The target was thiol reductase thioredoxin from Flavobacteriales.

Target sequence: MIELKEDNLGEVLSKTDKVLVQYGAGWCGNCRIMKPKFKKFAAENPNASFYYVDAEKLPKSRQYADVSNLPTFAAFEKGKIIGQVQTNKLQVLKDFVDEVASN

Starting antibody Fv, numbered sequentially along each chain: VH: QVQLPESGPRLVKPSETLSLTCSVSGEDDSMNNDYWTWIRQHPGKGLEWIGNINPKEGTNYSPSLKTRLTISIDTSKNQFYLRLNSATAADTAVYYCARSNFMVLRHHPLLTSMDVWGQGTTVTVSS VL: DIVMTQSPLSLPVTPGEPASISCRSSQSYLSRRSRHLLDWYLQKPGQSPQLLIYLLKRRKSGVPDRFSGSGSGTYFTLKISRVEAEDVGVYYCMQSVGRSITFGQGTKVEIK

The predicted pose of the binder on its target:
Amino acid sequence: MIELKEDNLGEVLSKTDKVLVQYGAGWCGNCRIMKPKFKKFAAENPNASFYYVDAEKLPKSRQYADVSNLPTFAAFEKGKIIGQVQTNKLQVLKDFVDEVASN
Amino acid sequence: QVQLPESGPRLVKPSETLSLTCSVSGEDDSMNNDYWTWIRQHPGKGLEWIGNINPKEGTNYSPSLKTRLTISIDTSKNQFYLRLNSATAADTAVYYCARSNFMVLRHHPLLTSMDVWGQGTTVTVSS
Amino acid sequence: DIVMTQSPLSLPVTPGEPASISCRSSQSYLSRRSRHLLDWYLQKPGQSPQLLIYLLKRRKSGVPDRFSGSGSGTYFTLKISRVEAEDVGVYYCMQSVGRSITFGQGTKVEIK
């Protein structure tokens, strides 16, 4: 899992087939709880690229999904969003990741 | 953990409005992340979906009840509501509320499951 | 509107034997990209319904592995590999299409 440092998610999406993103912020308690779980799923799914995006520091990268609440998890395929979920539930996140990465 | 007690009048007169409240407790997350669902079960019969609500995505109603049905939500009170106008004896049932998980995948919303249910409340519509 | 038809409606069982419940939808789900949004619920006597299986074949946490779901198109099956006495109750399939939800009529499982 890569923490995006520059506001350039668009470049990542143009170069990478499957991308999953956790949108979060430093003040977000649930984002901090879910981040290590997302990192674990990244290790379990090496055929997709997993990113963490600070939605307050990286406003251009935020625009690729509907980030109306944190955490938001978004999935992209061939540069286009294919799904998102806003959840604090580990099983919902796992189901989302499995649906995206397992084919 | 998460609990969904239903409350409201247990006896409703014909032609009046059936009104129920589902109070959500133990949810650490915003109600915005899920669909909140009403289901009923007539005496000796199976389950019937009534409708659901998500604060951002809006409502979905059973076609058979749509003309009489309003579902609303107050996220500040952690409550959502059922109103069914012009009640008849055919509306006598056990009413359940439930939480439905929600995600969007491949350009369409997915309602994944009703993973938490209330205990149910019996409403009788009778003179 | 989609109609979900369960068979059998009544299923007497002996503990230790396998059991199978079918569910048929009146319409096939239309998109190759769509998943089968099919759930199975159990309502034990005097209780609220509880989720067993969702997204066709995924077991809810805590559901024993003797429960399995399968199917495609318009035909779906819940199997219990070895029925236990605690498995009695009414089983419902449920399909979600375009945010509309439809239950089957239920299958009552009871000990012979």

All structures and binding effects described here were computed, and none was measured.

## Mutant 1: VH 101 and VL 58

VH Asn101Tyr/VL Arg58Gly was computed to be strongly unfavorable relative to the starting design, which remained the current lead. VH Asn101, in CDR-H3, had rested against target Val92, while VL Arg58, in CDR-L2, had formed salt bridges with Asp95 and Glu99 on the same target helix. The mutant could not be placed reliably. Lost charge pairing and crowding by the tyrosine were both plausible causes.

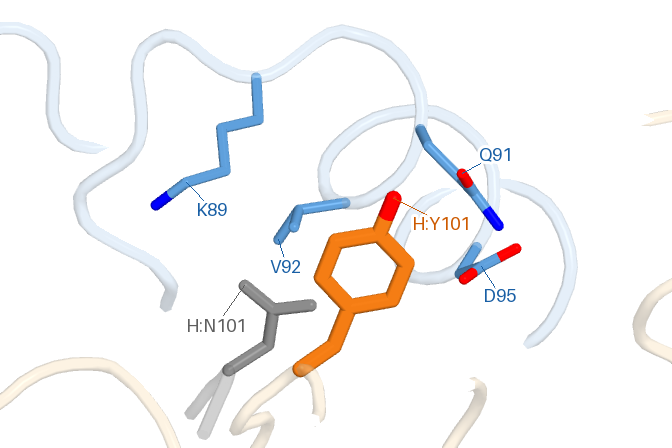
VH Asn101Tyr near target Lys89, Gln91, Val92 and Asp95, with the old side chain gray, the new one orange and target residues blue. Each close-up shows one of several predicted models, with close polar atoms joined by dashes; only those that persist from model to model count as bonds in the text.

## Mutant 2: VH 56 and VL 54

A strongly unfavorable effect was computed for VH Lys56Met/VL Tyr54Gln. VH Lys56, in CDR-H2, had donated a hydrogen bond to target Ser68, and the framework residue VL Tyr54 had both hydrogen-bonded to and packed against target Asp95. No dependable complex emerged. Methionine cannot donate such a bond, and glutamine, although polar, lacks tyrosine's flat packing surface.

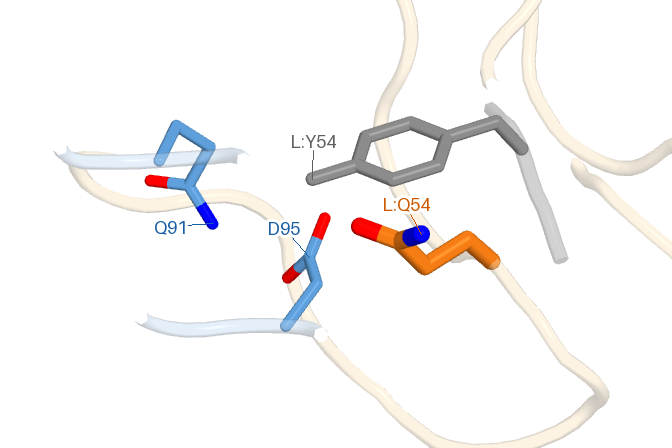
VL Tyr54Gln beside target Gln91 and Asp95.

## Mutant 3: VL 54 and VL 55

VL Tyr54Leu/Leu55Thr was computed to be highly unfavorable, and its binding mode was uncertain. VL Leu55, in CDR-L2, had only grazed target Glu99, so the larger known loss was the interaction of VL Tyr54 with target Asp95. Leucine offers a nonpolar surface but no hydroxyl for a carboxylate, which may have mattered here.

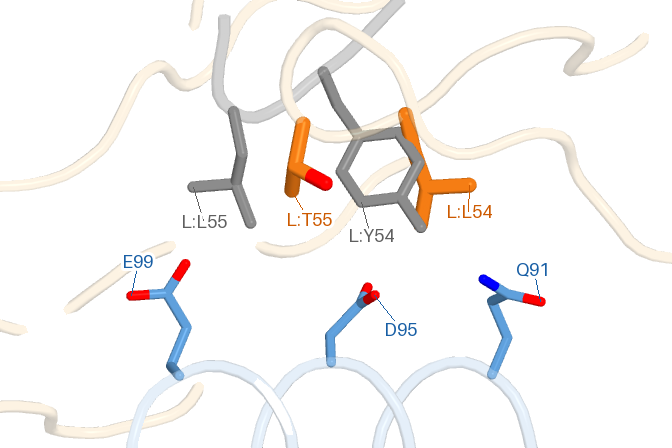
VL Tyr54Leu/Leu55Thr with target Gln91, Asp95 and Glu99.

## Mutant 4: VH 104 and VL 33

The pair VH Val104Thr/VL Arg33Tyr was computed to be favorable and became the current lead. VH Val104 had made a main-chain hydrogen bond to Gln84 on a target strand, whereas threonine only brushed nearby Ile82 and Gly83. In CDR-L1, VL Arg33 had lacked a steady partner, and tyrosine just reached target Asn103. VH Leu105 gained packing on target Val100, but VH Lys56 lost its bond to target Ser68 and VH Met103 left target Val85. These mixed changes did not readily explain the gain.

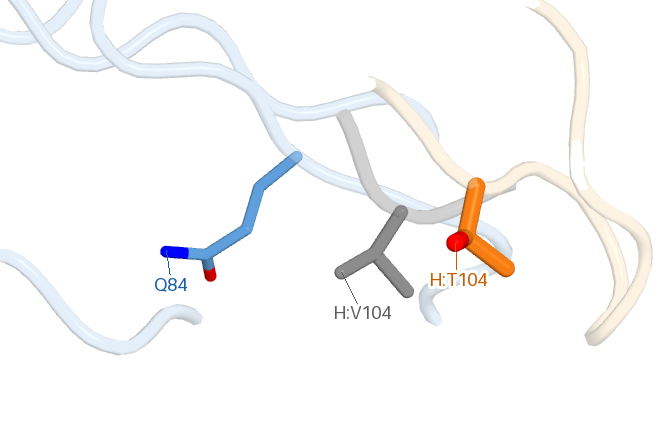
VH Val104Thr next to target Gln84.

## Mutant 5: VH 33 and VH 101

For VH Asn33Asp/Asn101Asp, the computed effect was strongly unfavorable. VH Asn33, in CDR-H1, had packed on target Gln86 and hydrogen-bonded to its backbone, while VH Asn101 lay against target Val92. The mutant had no trustworthy placement. Aspartate keeps asparagine's shape but trades a hydrogen-bond donor for a charge, which is probably costly to bury beside a valine.

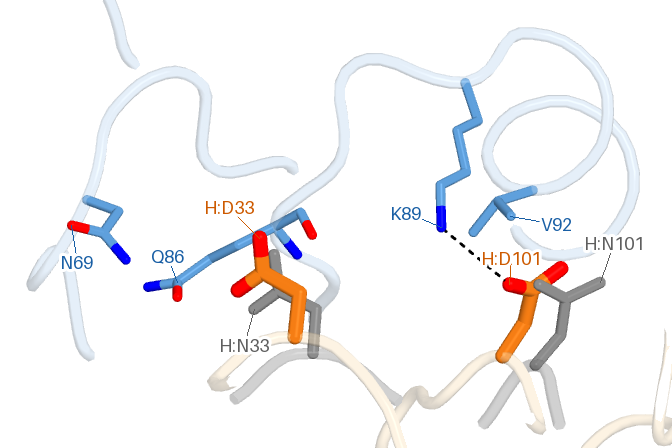
VH Asn33Asp/Asn101Asp among target Asn69, Gln86, Lys89 and Val92.

## Mutant 6: VH 103 and VH 106

VH Met103Phe/Arg106Gln was computed to be favorable, and both CDR-H3 replacements were carried forward. VH Met103 had packed on target Val92, Asp95 and Phe96. Phenylalanine gave up Val92 but added Val85 and Glu99, suggesting that a broad ring suited the surface between the target's strand and helix. VH Gln106 lost arginine's salt bridge to target Glu77 and its packing on Ile82, yet kept the main-chain bond to Ile82.

Elsewhere, VH Lys56 paired with target Asp66, VH Thr104 bonded to the backbone of target Gln84, and VH Asn33 moved its hydrogen bond to target Asn69. VH Leu105 loosened its packing. Neither replacement could be credited alone.

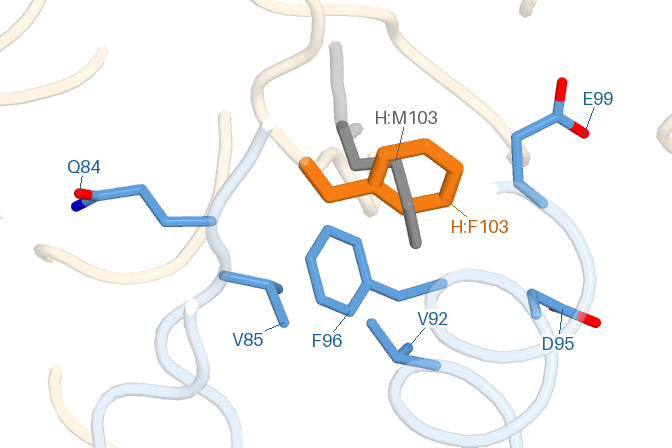
VH Met103Phe with target Val85, Val92, Asp95, Phe96 and Glu99.

## Mutant 7: VH 29 and VL 54

Against the current lead, VH Asp29Ser/VL Tyr54Ile was computed to be markedly unfavorable. VH Asp29, in CDR-H1, had packed on target Asn88, but serine found no lasting partner. VL Tyr54 had hydrogen-bonded to target Gln91 and Asp95 and packed on the latter; isoleucine merely packed on Gln91. CDR-L1 also lost its interactions with target Glu77, and VL Arg58 came close to the like-charged target Lys94. Nonpolar contact apparently could not stand in for the tyrosine's hydrogen bonds.

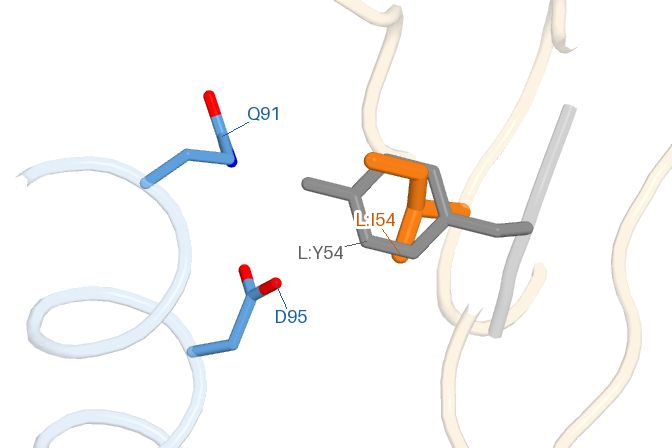
VL Tyr54Ile beside target Gln91 and Asp95.

## Mutant 8: VH 105 and VL 54

The computation rated VH Leu105Asp/VL Tyr54Gly as strongly unfavorable and gave no reliable complex. VH Leu105 had sat loosely among target Ile82, Gly83, Phe96, Glu99 and Val100. An aspartate there would face mostly nonpolar groups and a like charge. Glycine also removed the entire VL Tyr54 side chain, so either replacement might have sufficed.

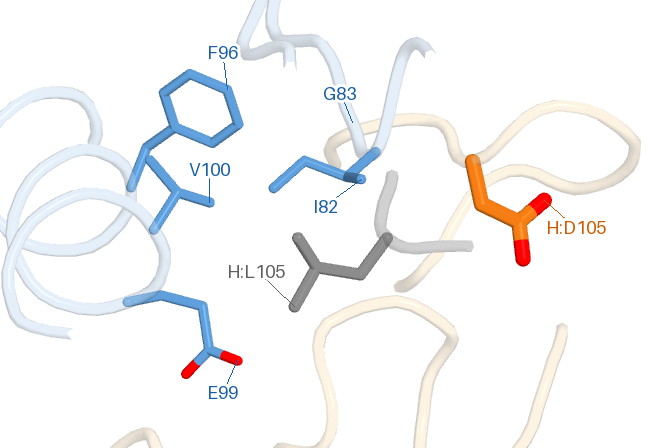
VH Leu105Asp amid target Ile82, Gly83, Phe96, Glu99 and Val100.

## Mutant 9: VH 101 and VH 102

VH Asn101Ser/Phe102Leu was computed to be very unfavorable. Serine still packed on target Val92 but lacked the hydrogen bond that VH Asn101 made to target Lys89 in the current lead. VH Phe102 had lightly touched target Val85 and Val92, and leucine reached only Val85. VH Phe103 lost target Glu99, and VH Lys56 lost its salt bridge to target Asp66. New contacts, including a salt bridge from VH Glu27 to target Lys89, did not compensate. The original residues may have helped to shape CDR-H3.

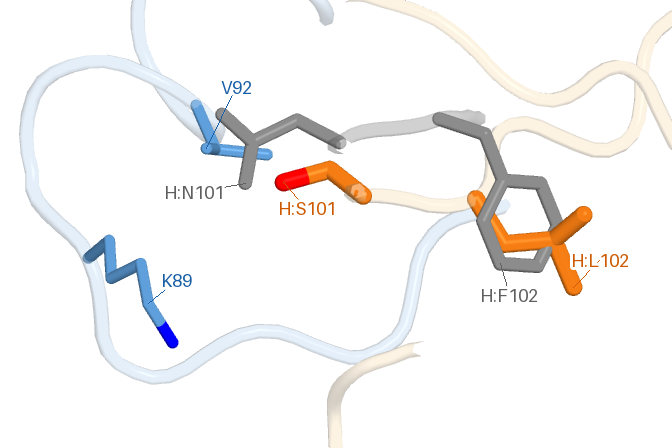
VH Asn101Ser/Phe102Leu near target Lys89 and Val92.

## Mutant 10: VH 30 and VH 105

A favorable effect was computed for VH Ser30Asn/Leu105Tyr, which took over as the current lead. VH Ser30 had made no consistent contact, and asparagine only skimmed target Asn69. Where VH Leu105 had fitted loosely, tyrosine packed on target Val100, perhaps because its longer ring bridged the gap. VL Arg35 regained packing and a salt bridge with target Glu99, while VL Arg32 and VL Tyr33 released target Glu77. The contacts pointed toward VH Tyr105, although its effect was not isolated.

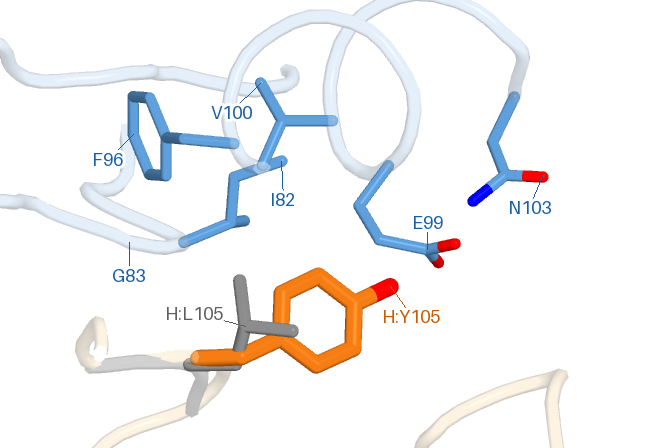
VH Leu105Tyr with target Ile82, Phe96, Glu99 and Val100.

## Mutant 11: VH 29 and VH 99

VH Asp29Ile/Arg99Leu was computed to be strongly unfavorable, with no credible binding mode. VH Asp29 had packed on target Asn88, and VH Arg99, at the base of CDR-H3, had stood close to target Lys89. Removing that apparent repulsion might have seemed helpful, but the pair put nonpolar side chains against a polar target loop, which may have outweighed any relief.

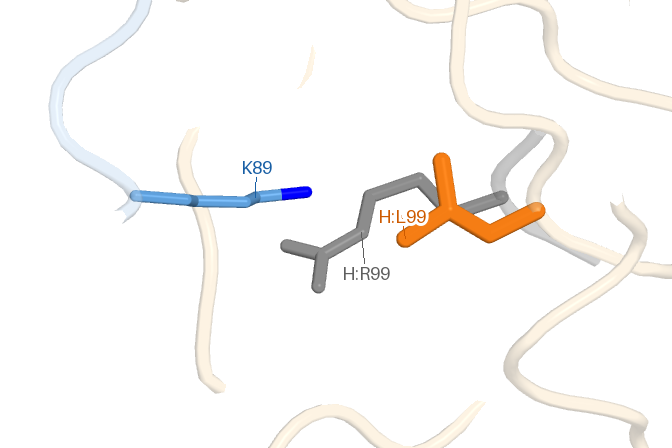
VH Arg99Leu beside target Lys89.

## Mutant 12: VH 102 and VL 55

With VH Phe102Trp/VL Leu55Phe, the computed outcome was highly unfavorable. Tryptophan touched target Val85 and Val92 as lightly as phenylalanine had. VL Leu55 had packed on target Asp95, whereas its replacement only grazed Asp95 and Glu99. VL Arg35 lost packing on target Glu99, though VH Lys56 and VH Thr104 gained hydrogen bonds. Larger rings thus bought no closer fit, but the contacts did not account for so large a penalty.

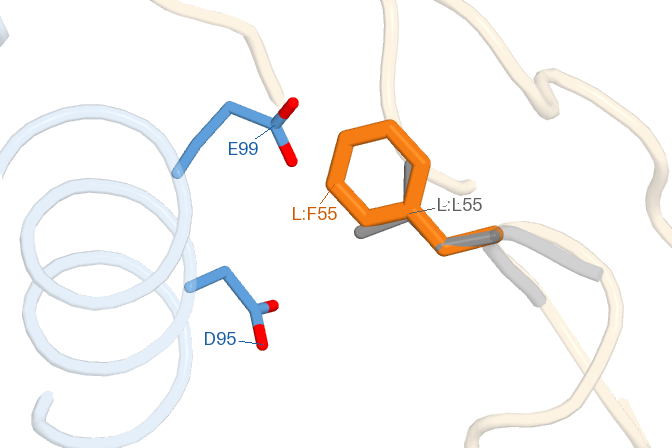
VL Leu55Phe near target Asp95 and Glu99.

## Mutant 13: VH 34 and VL 58

VH Asp34Gln/VL Arg58Lys was computed to be favorable and was adopted as the current lead. Glutamine gave up the salt bridge from VH Asp34 to target Lys89, but VH Glu27 took over that partner, and VH Asp29 gained a hydrogen bond to the backbone of target Asn88. VL Arg58 had packed on target Asp95 and paired with Asp95 and Glu99; lysine paired with Asp95 and Asp98. Charge pairing was therefore rearranged and preserved at both sites, which may explain why the replacements suited the target.

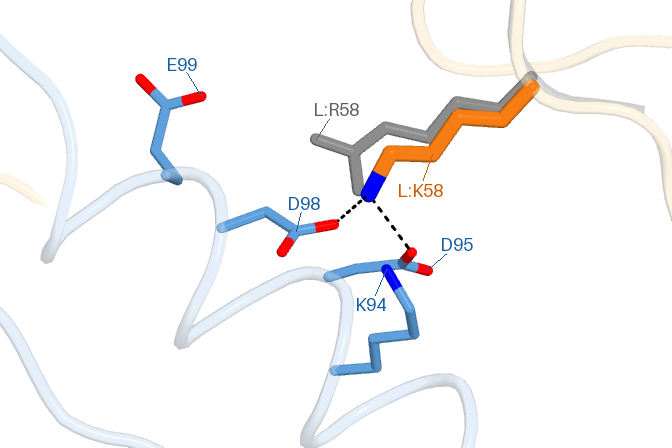
VL Arg58Lys with target Lys94, Asp95, Asp98 and Glu99.

## Mutant 14: VH 34 and VH 103

The effect of VH Gln34Trp/Phe103Asp was computed to be strongly unfavorable, and the antibody could not be positioned with confidence. VH Gln34 had made only marginal contact with target Lys89, but VH Phe103 had covered target Val85, Asp95, Phe96 and Glu99. Aspartate would remove that packing and bring a negative charge between acidic residues. This seemed the likelier cause, although the bulky tryptophan could have contributed.

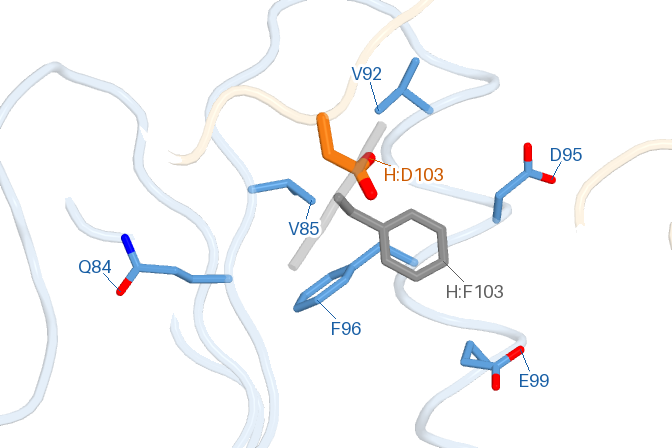
VH Phe103Asp among target Val85, Asp95, Phe96 and Glu99.

## Mutant 15: VH 33 and VH 99

VH Asn33Arg/Arg99Asn was computed to be unfavorable. Arginine at VH 33 still packed on target Gln86 but lost the hydrogen bond to target Asn69. Asparagine at VH 99 removed the like charge beside target Lys89, along with most of the packing there. VH Glu27 also lost its salt bridge to target Lys89, and VH Asp28 its hydrogen bonds to target Asn88, suggesting that CDR-H1 had been unsettled.

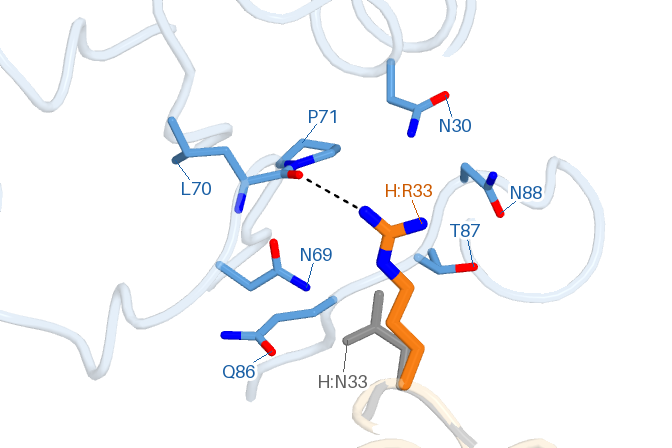
VH Asn33Arg near target Asn69, Gln86, Thr87 and Asn88.

## Mutant 16: VH 102 and VL 54

A strongly unfavorable result was computed for VH Phe102Leu/VL Tyr54Pro, which yielded no dependable complex. Leucine shrank a side chain that lay lightly against target Val85 and Val92. Proline could not reproduce the hydrogen bonds of VL Tyr54 to target Gln91 and Asp95, and it may have distorted the framework as well.

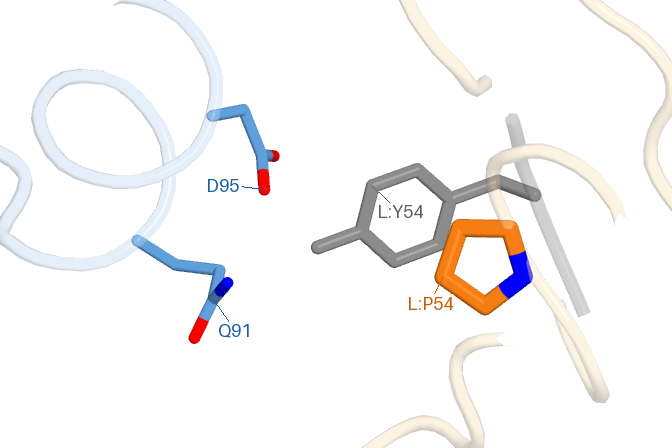
VL Tyr54Pro, laid onto the earlier design's pose, with target Gln91 and Asp95.

## The resulting design

Mutant 13 was the best design overall, computed to be far more favorable than the start and with a confidently predicted interface. It carried VH Ser30Asn/Asp34Gln/Met103Phe/Val104Thr/Leu105Tyr/Arg106Gln and VL Arg33Tyr/Arg58Lys.

Final sequence: VH: QVQLPESGPRLVKPSETLSLTCSVSGEDDNMNNQYWTWIRQHPGKGLEWIGNINPKEGTNYSPSLKTRLTISIDTSKNQFYLRLNSATAADTAVYYCARSNFFTYQHHPLLTSMDVWGQGTTVTVSS VL: DIVMTQSPLSLPVTPGEPASISCRSSQSYLSRYSRHLLDWYLQKPGQSPQLLIYLLKKRKSGVPDRFSGSGSGTYFTLKISRVEAEDVGVYYCMQSVGRSITFGQGTKVEIK

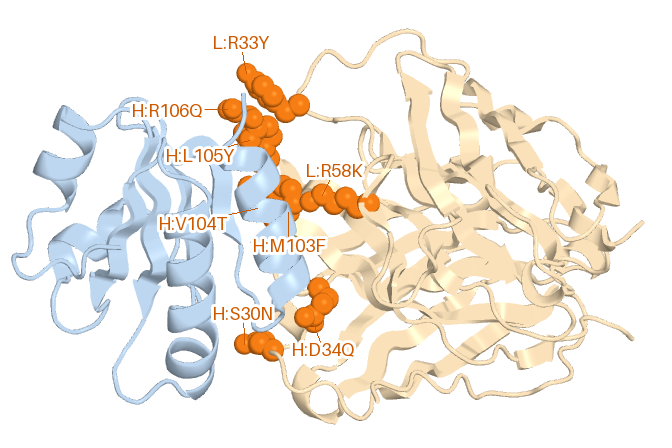
The whole final complex, with the target pale blue, the binder pale orange and side chains that differ from the start as orange spheres.

The predictions favored aromatic residues at VH 103 and VH 105, over target Val85, Phe96 and Val100, with the CDR-H3 backbone bonded to target Ile82 and Gln84. On the target's acidic helix face, they favored positive charges at VL 35 and VL 58, leucine at VL 55, and tyrosine at VL 54 for target Gln91 and Asp95. The target loop bearing Asn88 and Lys89 was best matched by acidic residues at VH 27 to 29. VH Asn33 and VH Lys56 supplied polar partners for target Asn69 and Asp66.

Because replacements came in pairs, individual preferences remained inferences. The predictions argued against aspartate at VH 103 or VH 105 and against losing VL Tyr54. They also discouraged changing VH Asp29, Asn33, Arg99, Asn101 or Phe102, even where a contact looked slight or a charge looked misplaced.